The target is a bacterial Cro/Cl family transcriptional regulator: MEPLLRAVSLAGGQTALARRIGKTQSHVAQWLRRGRVGPTACIPIETALGGQVTRYELRPDVFGKPPPSSPPWPSEALR

The starting antibody Fv, numbered sequentially along each chain: VH: QVQLQQPGTELVNPGASLKMSCKTSGYNFTNSLIHWVKQTPGQGLEWIGAILPYDDLTSYSQKFKGKATLTTDTSSSTAYMQLSSLTSEDSAVYYCARQDMDDKIYWGQGTSVTVSS VL: QIVLTQSPSSLAVSVGEKVTLSCKSSQSLSGGNYGDDDLAWYQQKSGRSPKLLLHWVDTRESGVPDRFTGSGSGTDFTLTISSVKAEDLAVYYCQQQDGLRLTFGGGTKLEIK

Co-folded model of the target and the binder:
């Protein structure tokens, strides 16, 4: 999955992403192998990366489309 | 040691509403996904819906839209399901279940609901 | 919407026999990632809630005996009990997830002669 690969890259590797969300490198590797992140991991990943990869990108089948004219987090947090 | 606590039994009249609780402990409530599942004798397990407390995301089975309403109270780490306009068809065991980040699902003990005249 | 069909609906076996339970999906659960499908198996004993046996097809939950194994990919999945014990009396369910929706098979009731 392209968004998960981007999240791994932004975090600095599978181990780095895993540590930021309280998981192991093996968990991240399994998500990459399956091509899909678990639904409950999406918000932790989004939060860990400051919204650079969103829950809407990671699992659009779960979260649908992002809210219109807004980032995936409160606009004050972006400023 | 994740625990989901549900009331054991509920006896209710037809036409009434019932709000049942699922009190949770031992994990991060706001990032957990809470499912609700109906089981009737001999009918197996039937998904009602799910709620993610973090942003109040809800999803319902089409069959249960208008019948079930899912809510949460983050301050008490409790999920709720309200069933409206009860009939004998609603008599069942209702489970809440928590889904973790590995997609594993851990179940409460269930609430046995009997709708009687 | 995905449908899971379990077979047989029930069976009775003697202690020590090998049992194979089938779960068939109306749609492929993976496009080619064998062993990584989102299929789980549950055991439910009378009067109790379902207990997770296996997730991701073949990954055994902690405390589940080695006699329980899972296999399959795509549309066809199996739960095997290599040597049945009396305590294995239960209904067994397969389950998958599509988005947030959970889908359960109809269950297989295992009885011990």
């Amino acid at each position: 999955m392209e968004p998960l690969l981007r999240a791994v890259s932004l975090a600095g590797g599978q181990t780095a992403l895993a540590r930021r969300i309280g998981k192991t490198q093996s968990h991240v590797a399994q998500w990459l192998r399956r091509g899909r992140v678990g639904p409950t991991a999406c918000i932790p990943i989004e939060t860990a990366l400051g919204g650079q990869v969103t829950r809407y990108e990671l699992r659009p089948d779960v979260f649908g489309k992002p809210p219109p004219s807004s980032p995936p987090w409160p606009s004050e947090a972006l400023r | 040691q994740v625990q989901l606590q549900q009331p054991g039994t509920e006896l209710v009249n037809p036409g009434a509403s019932l709000k049942m609780s699922c009190k949770t402990s031992g994990y991060n409530f706001t990032n957990s996904l809470i499912h609700w599942v109906k089981q009737t004798p001999g009918q197996g397990l039937e998904w009602i819906g799910a709620i993610l407390p973090y942003d109040d995301l809800t999803s319902y089975s089409q069959k249960f839209k208008g019948k079930a309403t899912l809510t949460t109270d983050t301050s008490s780490s409790t999920a709720y399901m309200q069933l409206s306009s009860l009939t004998s068809e609603d008599s069942a065991v209702y489970y809440c279940a928590r889904q973790d980040m590995d997609d594993k699902i851990y179940w409460g003990q269930g609430t046995s609901v009997t709708v009687s005249s | 919407q995905i449908v899971l069909t379990q077979s047989p609906s029930s069976l009775a076996v003697s202690v020590g026999e090998k049992v194979t339970l089938s779960c068939k999906s109306s749609q492929s659960l993976s496009g080619g990632n064998y062993g990584d499908d989102d299929l789980a198996w549950y055991q439910q004993k009378s009067g109790r809630s379902p207990k997770l046996l296996l997730h991701w097809v073949d990954t055994r939950e902690s405390g589940v005996p080695d006699r329980f194994t899972g296999s399959g990919s795509g549309t066809d999945f199996t739960l095997t009990i290599s040597s049945v014990k009396a305590e294995d009396l239960a209904v067994y369910y397969c389950q998958q997830q599509d988005g947030l929706r959970l889908t359960f098979g109809g269950g297989t009731k295992l009885e011990i002669k």

All structures and binding outcomes here are computed predictions, and none has been measured.

What happens with light-chain D36I, which replaces an aspartate that lies against target R33 and R34 and forms a salt bridge with R33? Predicted binding is about the same, so the starting design remains the template, the best design so far. Isoleucine still touches both arginines, suggesting that the salt bridge is dispensable.

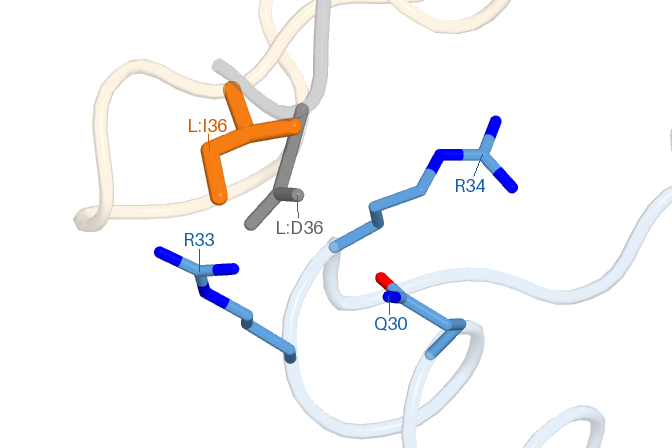
Light-chain D36I beside target Q30, R33 and R34, with the old side chain gray, the new one orange and the target blue. Throughout, dashed lines are the polar contacts of just the one model drawn; the text follows the consensus of the predictions, so the two can differ.

Heavy-chain L33 rests on target P39, and light-chain D38 pairs with target R34 and R36. How does heavy-chain L33N with light-chain D38W fare? The calculation strongly disfavors it. No reliable pose emerges, and the loss of either the nonpolar contact or the charge pairing could be responsible.

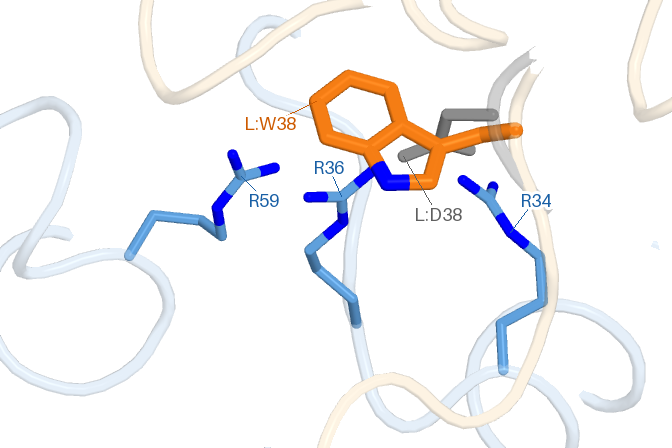
Light-chain D38W, overlaid on the earlier pose, near target R34, R36 and R59.

What about heavy-chain Y54L/D102M? The tyrosine touches target I43 and R55, while the aspartate forms a salt bridge with target K23 and a hydrogen bond to H27. This variant is predicted to improve binding and becomes the template. Leucine keeps the I43 contact, and methionine lies across target H27, Q30 and W31. That partly aromatic patch may suit a flexible nonpolar side chain, though neither substitution is tested alone.

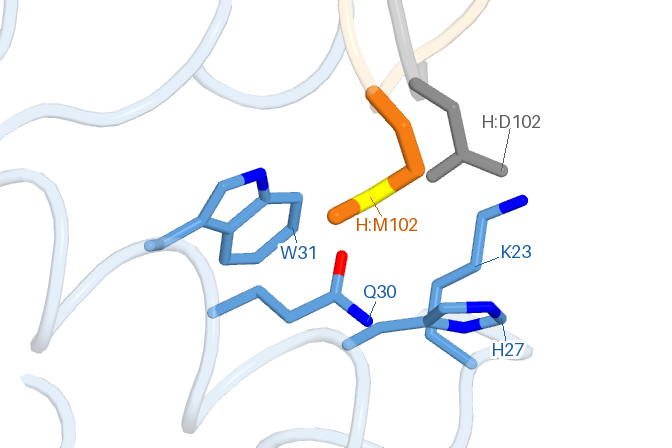
Heavy-chain D102M with target K23, H27, Q30 and W31.

Suppose heavy-chain M102D replaces that methionine, while light-chain D38Y replaces an aspartate now paired with target R36. What follows? The modelled interaction gets weaker, and the template stays. Aspartate regains target K23 and the H27 hydrogen bond but gives up Q30 and W31, while tyrosine only grazes R36. Either loss could contribute.

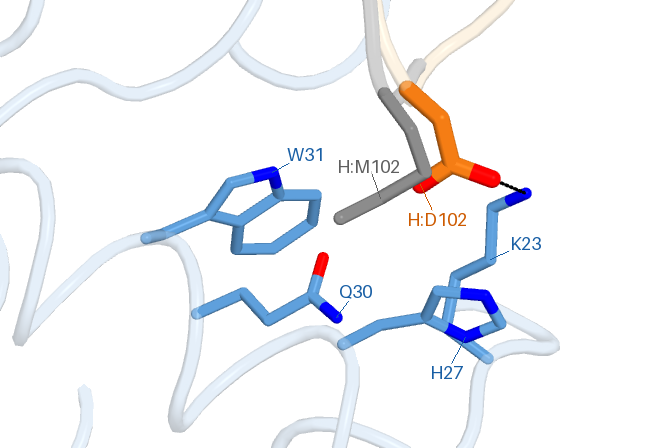
Heavy-chain M102D with target K23, H27, Q30 and W31.

Heavy-chain M101, in CDR-H3, sits among target K23, T40, A41 and P44, with backbone hydrogen bonds to W31 and T40. What does heavy-chain M101W do alongside light-chain D38F, which replaces the partner of target R36? The variant scores below the template. Tryptophan retains the neighbors and adds target I21, and phenylalanine leans on R36. The missing salt bridge may outweigh the added packing.

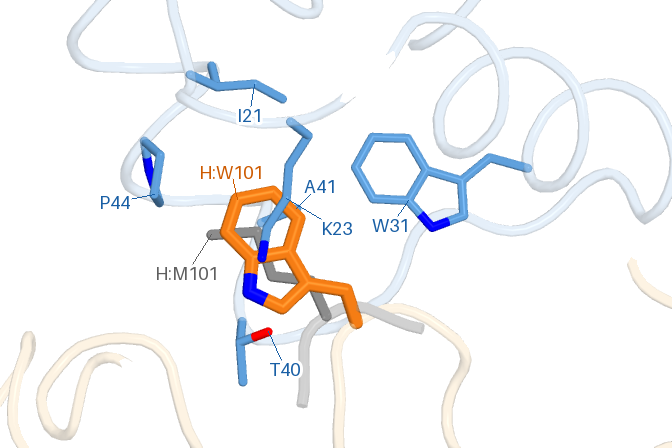
Heavy-chain M101W among target I21, K23, W31, T40, A41 and P44.

And if light-chain D38F is combined with heavy-chain M101R at that same site? This is expected to hurt binding severely, and no dependable pose is found. Only arginine distinguishes it from the previous variant, so a positive charge probably fits poorly in this largely nonpolar pocket beside target K23.

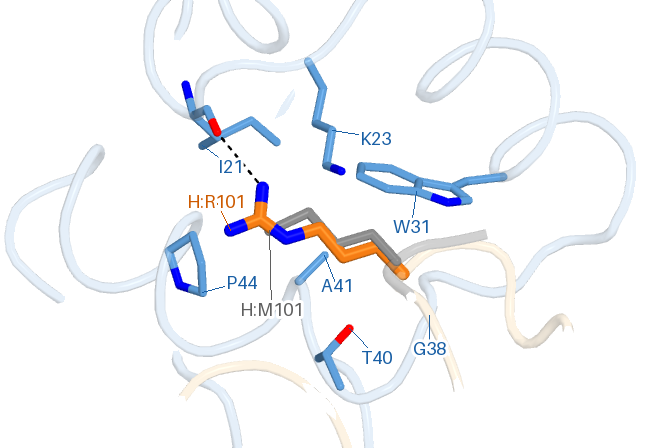
Heavy-chain M101R among target I21, K23, W31, G38, T40, A41 and P44.

Heavy-chain L52 contacts target F63, whereas heavy-chain D103 only brushes target G38 and P39. What comes of heavy-chain L52A/D103S? It scores far below the template. Without a trustworthy pose the cause is uncertain, but alanine may be too short to cover F63, and serine removes an acid facing an arginine-rich target.

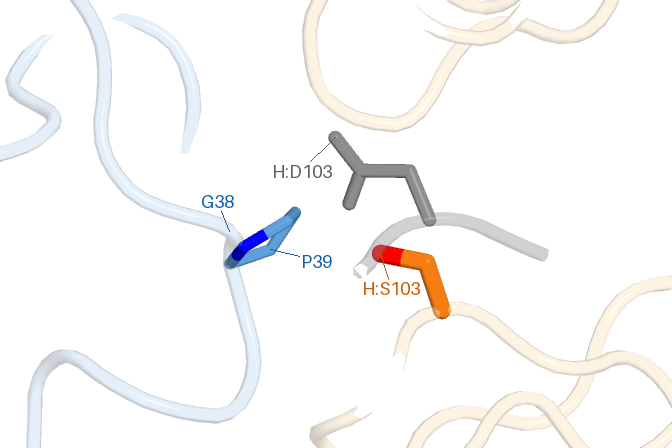
Heavy-chain D103S near target G38 and P39.

How does heavy-chain L54Y, replacing the leucine on target I43, perform with light-chain G99P, at a glycine that skims target R59, D61 and V62? The pair is predicted to impair binding greatly, and the model settles on no clear pose. The starting design accommodated this tyrosine, so proline may be distorting CDR-L3, although its effect is not isolated.

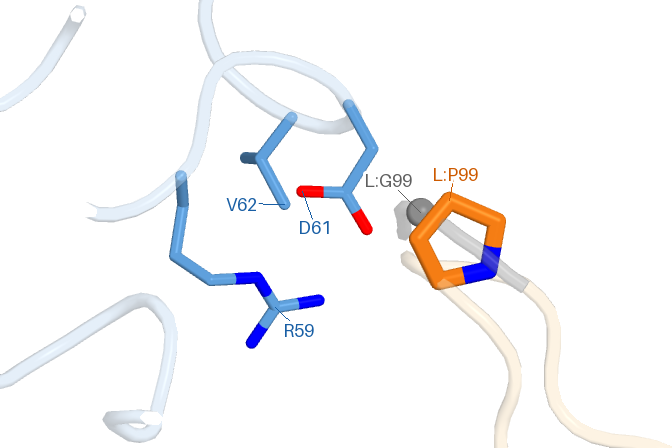
Light-chain G99P near target R59, D61 and V62.

Light-chain G32 has no consistent contact with the target. What is the effect of G32E? The calculation disfavors it. Glutamate finds no steady partner either, but light-chain Y34 shifts from target P60 to G35, hinting that glycine helps shape CDR-L1.

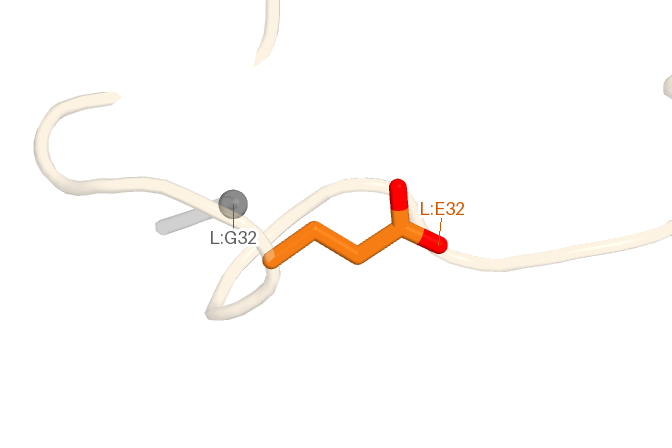
Light-chain G32E, with the old binder overlaid on the new pose and no target residue close enough to draw.

What about light-chain D37V/D58N, at two aspartates that also lack steady target contacts? Modelled binding weakens. Neither replacement engages the target, and packing against target P39, P44 and P60 is lost elsewhere. The cause may be indirect, through loop shape or reduced negative charge.

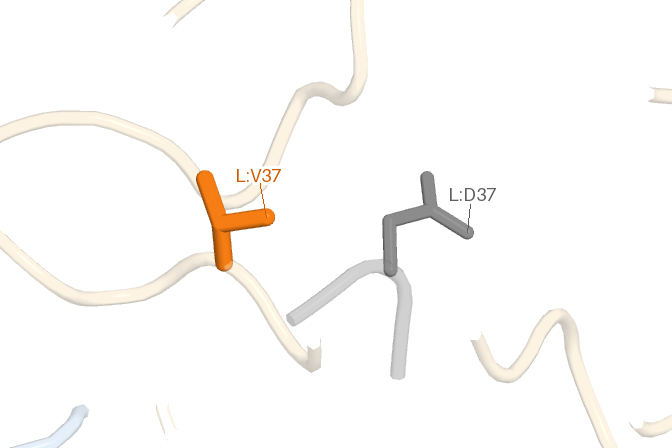
Light-chain D37V, with the old binder overlaid on the new pose and no target residue close enough to draw.

Heavy-chain L52F changes a leucine on target F63, and light-chain D38S changes the aspartate paired with target R36. How do they do together? They are expected to hurt binding. Phenylalanine reaches target P39 and T40 as well as F63, but heavy-chain L33 and light-chain L100 lose P39, and serine hardly meets R36. Crowding or the lost salt bridge could explain the result.

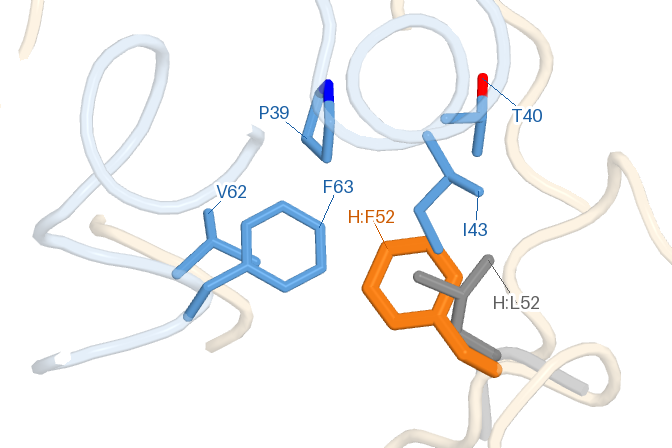
Heavy-chain L52F with target P39, T40, I43, V62 and F63.

Heavy-chain L57 also lies against target F63. What does L57H do on its own? The modelled interaction gets much weaker, with no credible pose. A polar ring is probably a poor replacement for leucine on this hydrophobic surface.

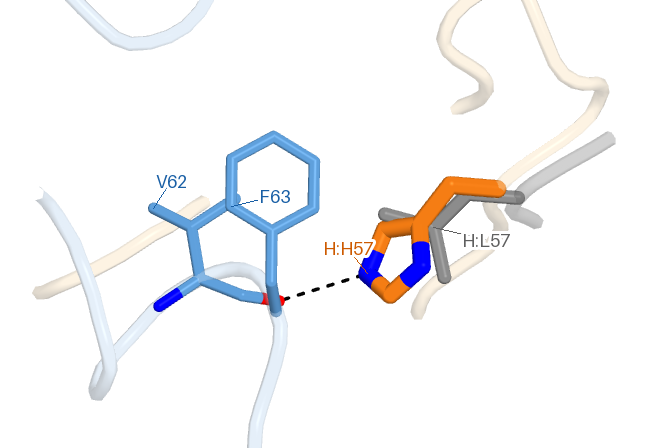
Heavy-chain L57H near target V62 and F63.

What results from heavy-chain L33T/M102F, replacing the leucine on target P39 and the methionine on target H27, Q30 and W31? The variant falls far below the template in the calculation and yields no reliable pose. Threonine may cover P39 poorly, or the rigid ring may not fit where methionine bends.

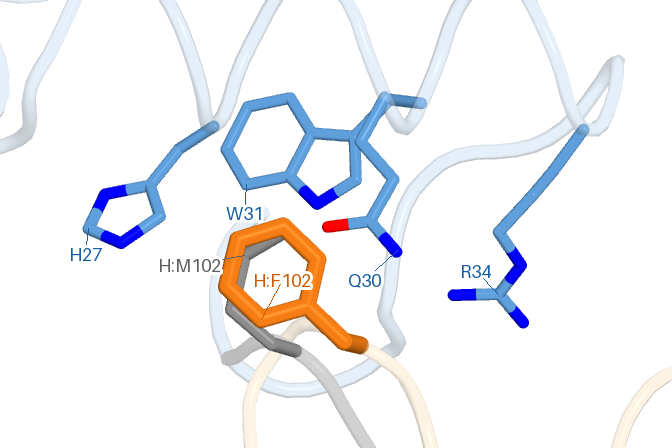
Heavy-chain M102F near target H27, Q30, W31 and R34.

Light-chain Y34 touches target P60 and D61 in the template. How does Y34L compare? It is predicted to impair binding. Leucine leaves those residues and only grazes target R33, while contacts with P39 and P44 disappear elsewhere. The longer aromatic side chain may help steady the pose.

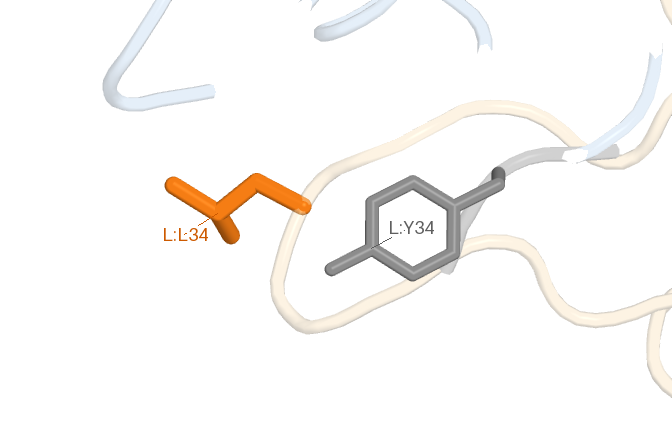
Light-chain Y34L, with the old binder overlaid on the new pose and no target residue close enough to draw.

In the template, light-chain D36 forms a salt bridge with target R36. What happens with D36Y? The calculation favors it, and it becomes the new template. Tyrosine settles against target R34. A flat aromatic ring can stack on arginine, which may explain a gain that isoleucine did not deliver in the starting design.

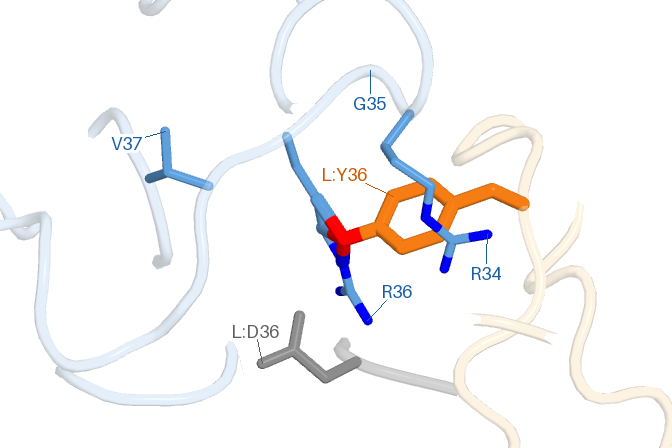
Light-chain D36Y near target R34, G35, R36 and V37, with the old binder overlaid on the new pose.

Light-chain L100 contacts target P39 and V62. What does its isomer do in L100I? The variant scores about level with the template, which is kept. Isoleucine holds V62 but loses P39, so that contact seems to add little from this position.

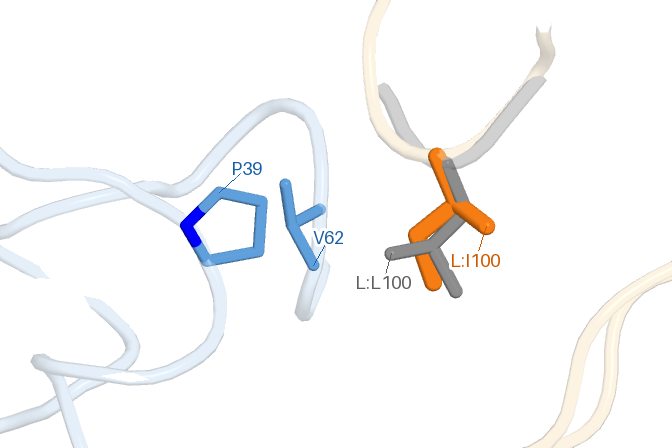
Light-chain L100I with target P39 and V62.

Heavy-chain Q99 lightly touches target T40, and heavy-chain D100 makes a backbone hydrogen bond to it. How does heavy-chain Q99Y/D100L fare? Predicted binding drops sharply, and no convincing pose remains. Two bulkier, more hydrophobic residues may disturb the way CDR-H3 meets T40.

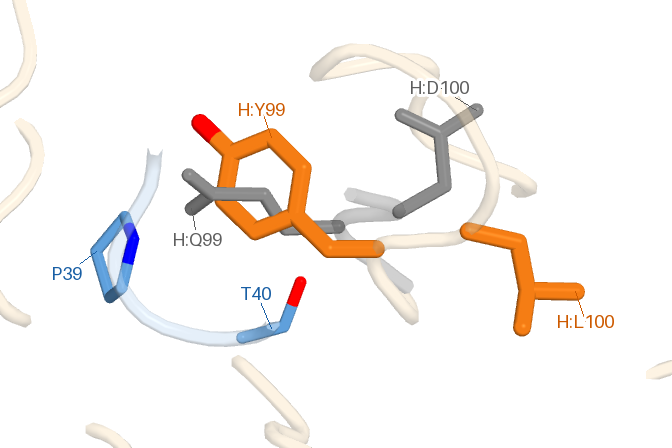
Heavy-chain Q99Y/D100L, overlaid on the earlier pose, near target P39 and T40.

Heavy-chain D55 touches target I43 and F63 and forms a salt bridge with R55, while light-chain G35 has no steady contact. What follows from heavy-chain D55A with light-chain G35N? The modelled interaction gets much stronger, making this the template. Alanine keeps only F63, the new asparagine has no steady partner, and heavy-chain N31 gains a hydrogen bond to the target T40 backbone. Removing a charge from a hydrophobic patch may help, but the two substitutions cannot be credited separately.

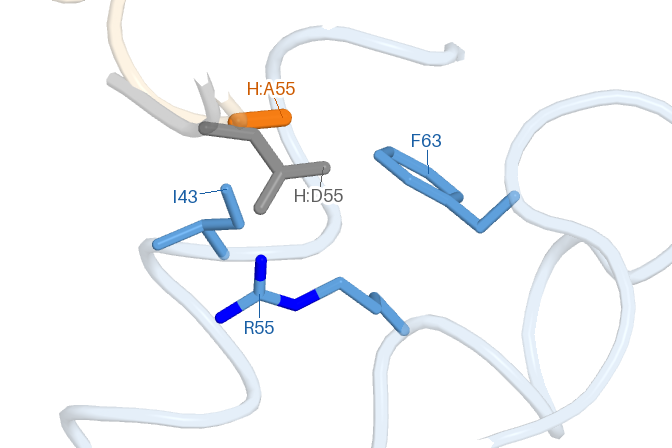
Heavy-chain D55A with target I43, R55 and F63.

The best design overall carries heavy-chain Y54L/D55A/D102M and light-chain G35N/D36Y, and it scores far above the start, with a confidently predicted interface: VH: QVQLQQPGTELVNPGASLKMSCKTSGYNFTNSLIHWVKQTPGQGLEWIGAILPLADLTSYSQKFKGKATLTTDTSSSTAYMQLSSLTSEDSAVYYCARQDMMDKIYWGQGTSVTVSS VL: QIVLTQSPSSLAVSVGEKVTLSCKSSQSLSGGNYNYDDLAWYQQKSGRSPKLLLHWVDTRESGVPDRFTGSGSGTDFTLTISSVKAEDLAVYYCQQQDGLRLTFGGGTKLEIK

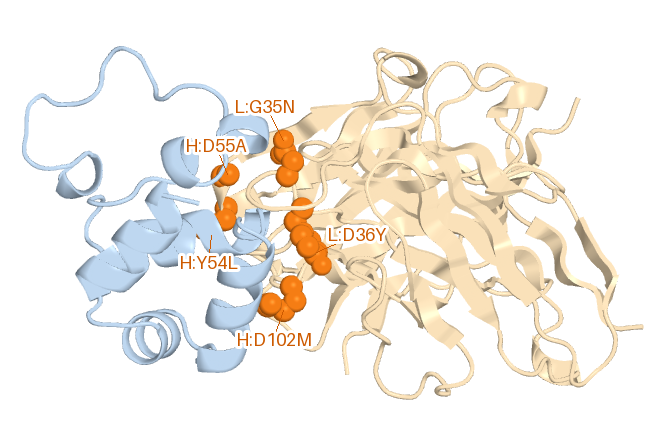
The final complex, with the target pale blue, the binder pale orange and side chains that differ from the start as orange spheres.

For this target, the predictions favor nonpolar side chains over P39, I43 and F63, supplied by leucines at heavy-chain 33, 52, 54 and 57 and alanine at 55. They favor methionine at heavy-chain 101, beside target T40, A41 and P44, and at 102, across target H27, Q30 and W31. Leucine or isoleucine at light-chain 100 serves for target V62, and heavy-chain N31 hydrogen-bonds to target T40.

Around target R34 and R36, the favored design mixes rings and acids: light-chain Y36 and W56 lie against R34, light-chain D38 pairs with both arginines, and heavy-chain D103 pairs with R34. Every variant lacking light-chain D38 scores lower, though each has a second substitution, whereas salt bridges to target K23, R33 and R55 appear expendable. The calculations argue against histidine at heavy-chain 57, arginine at heavy-chain 101, glutamate at light-chain 32 and leucine at light-chain 34, and they suggest caution even at loop positions that scarcely touch the target.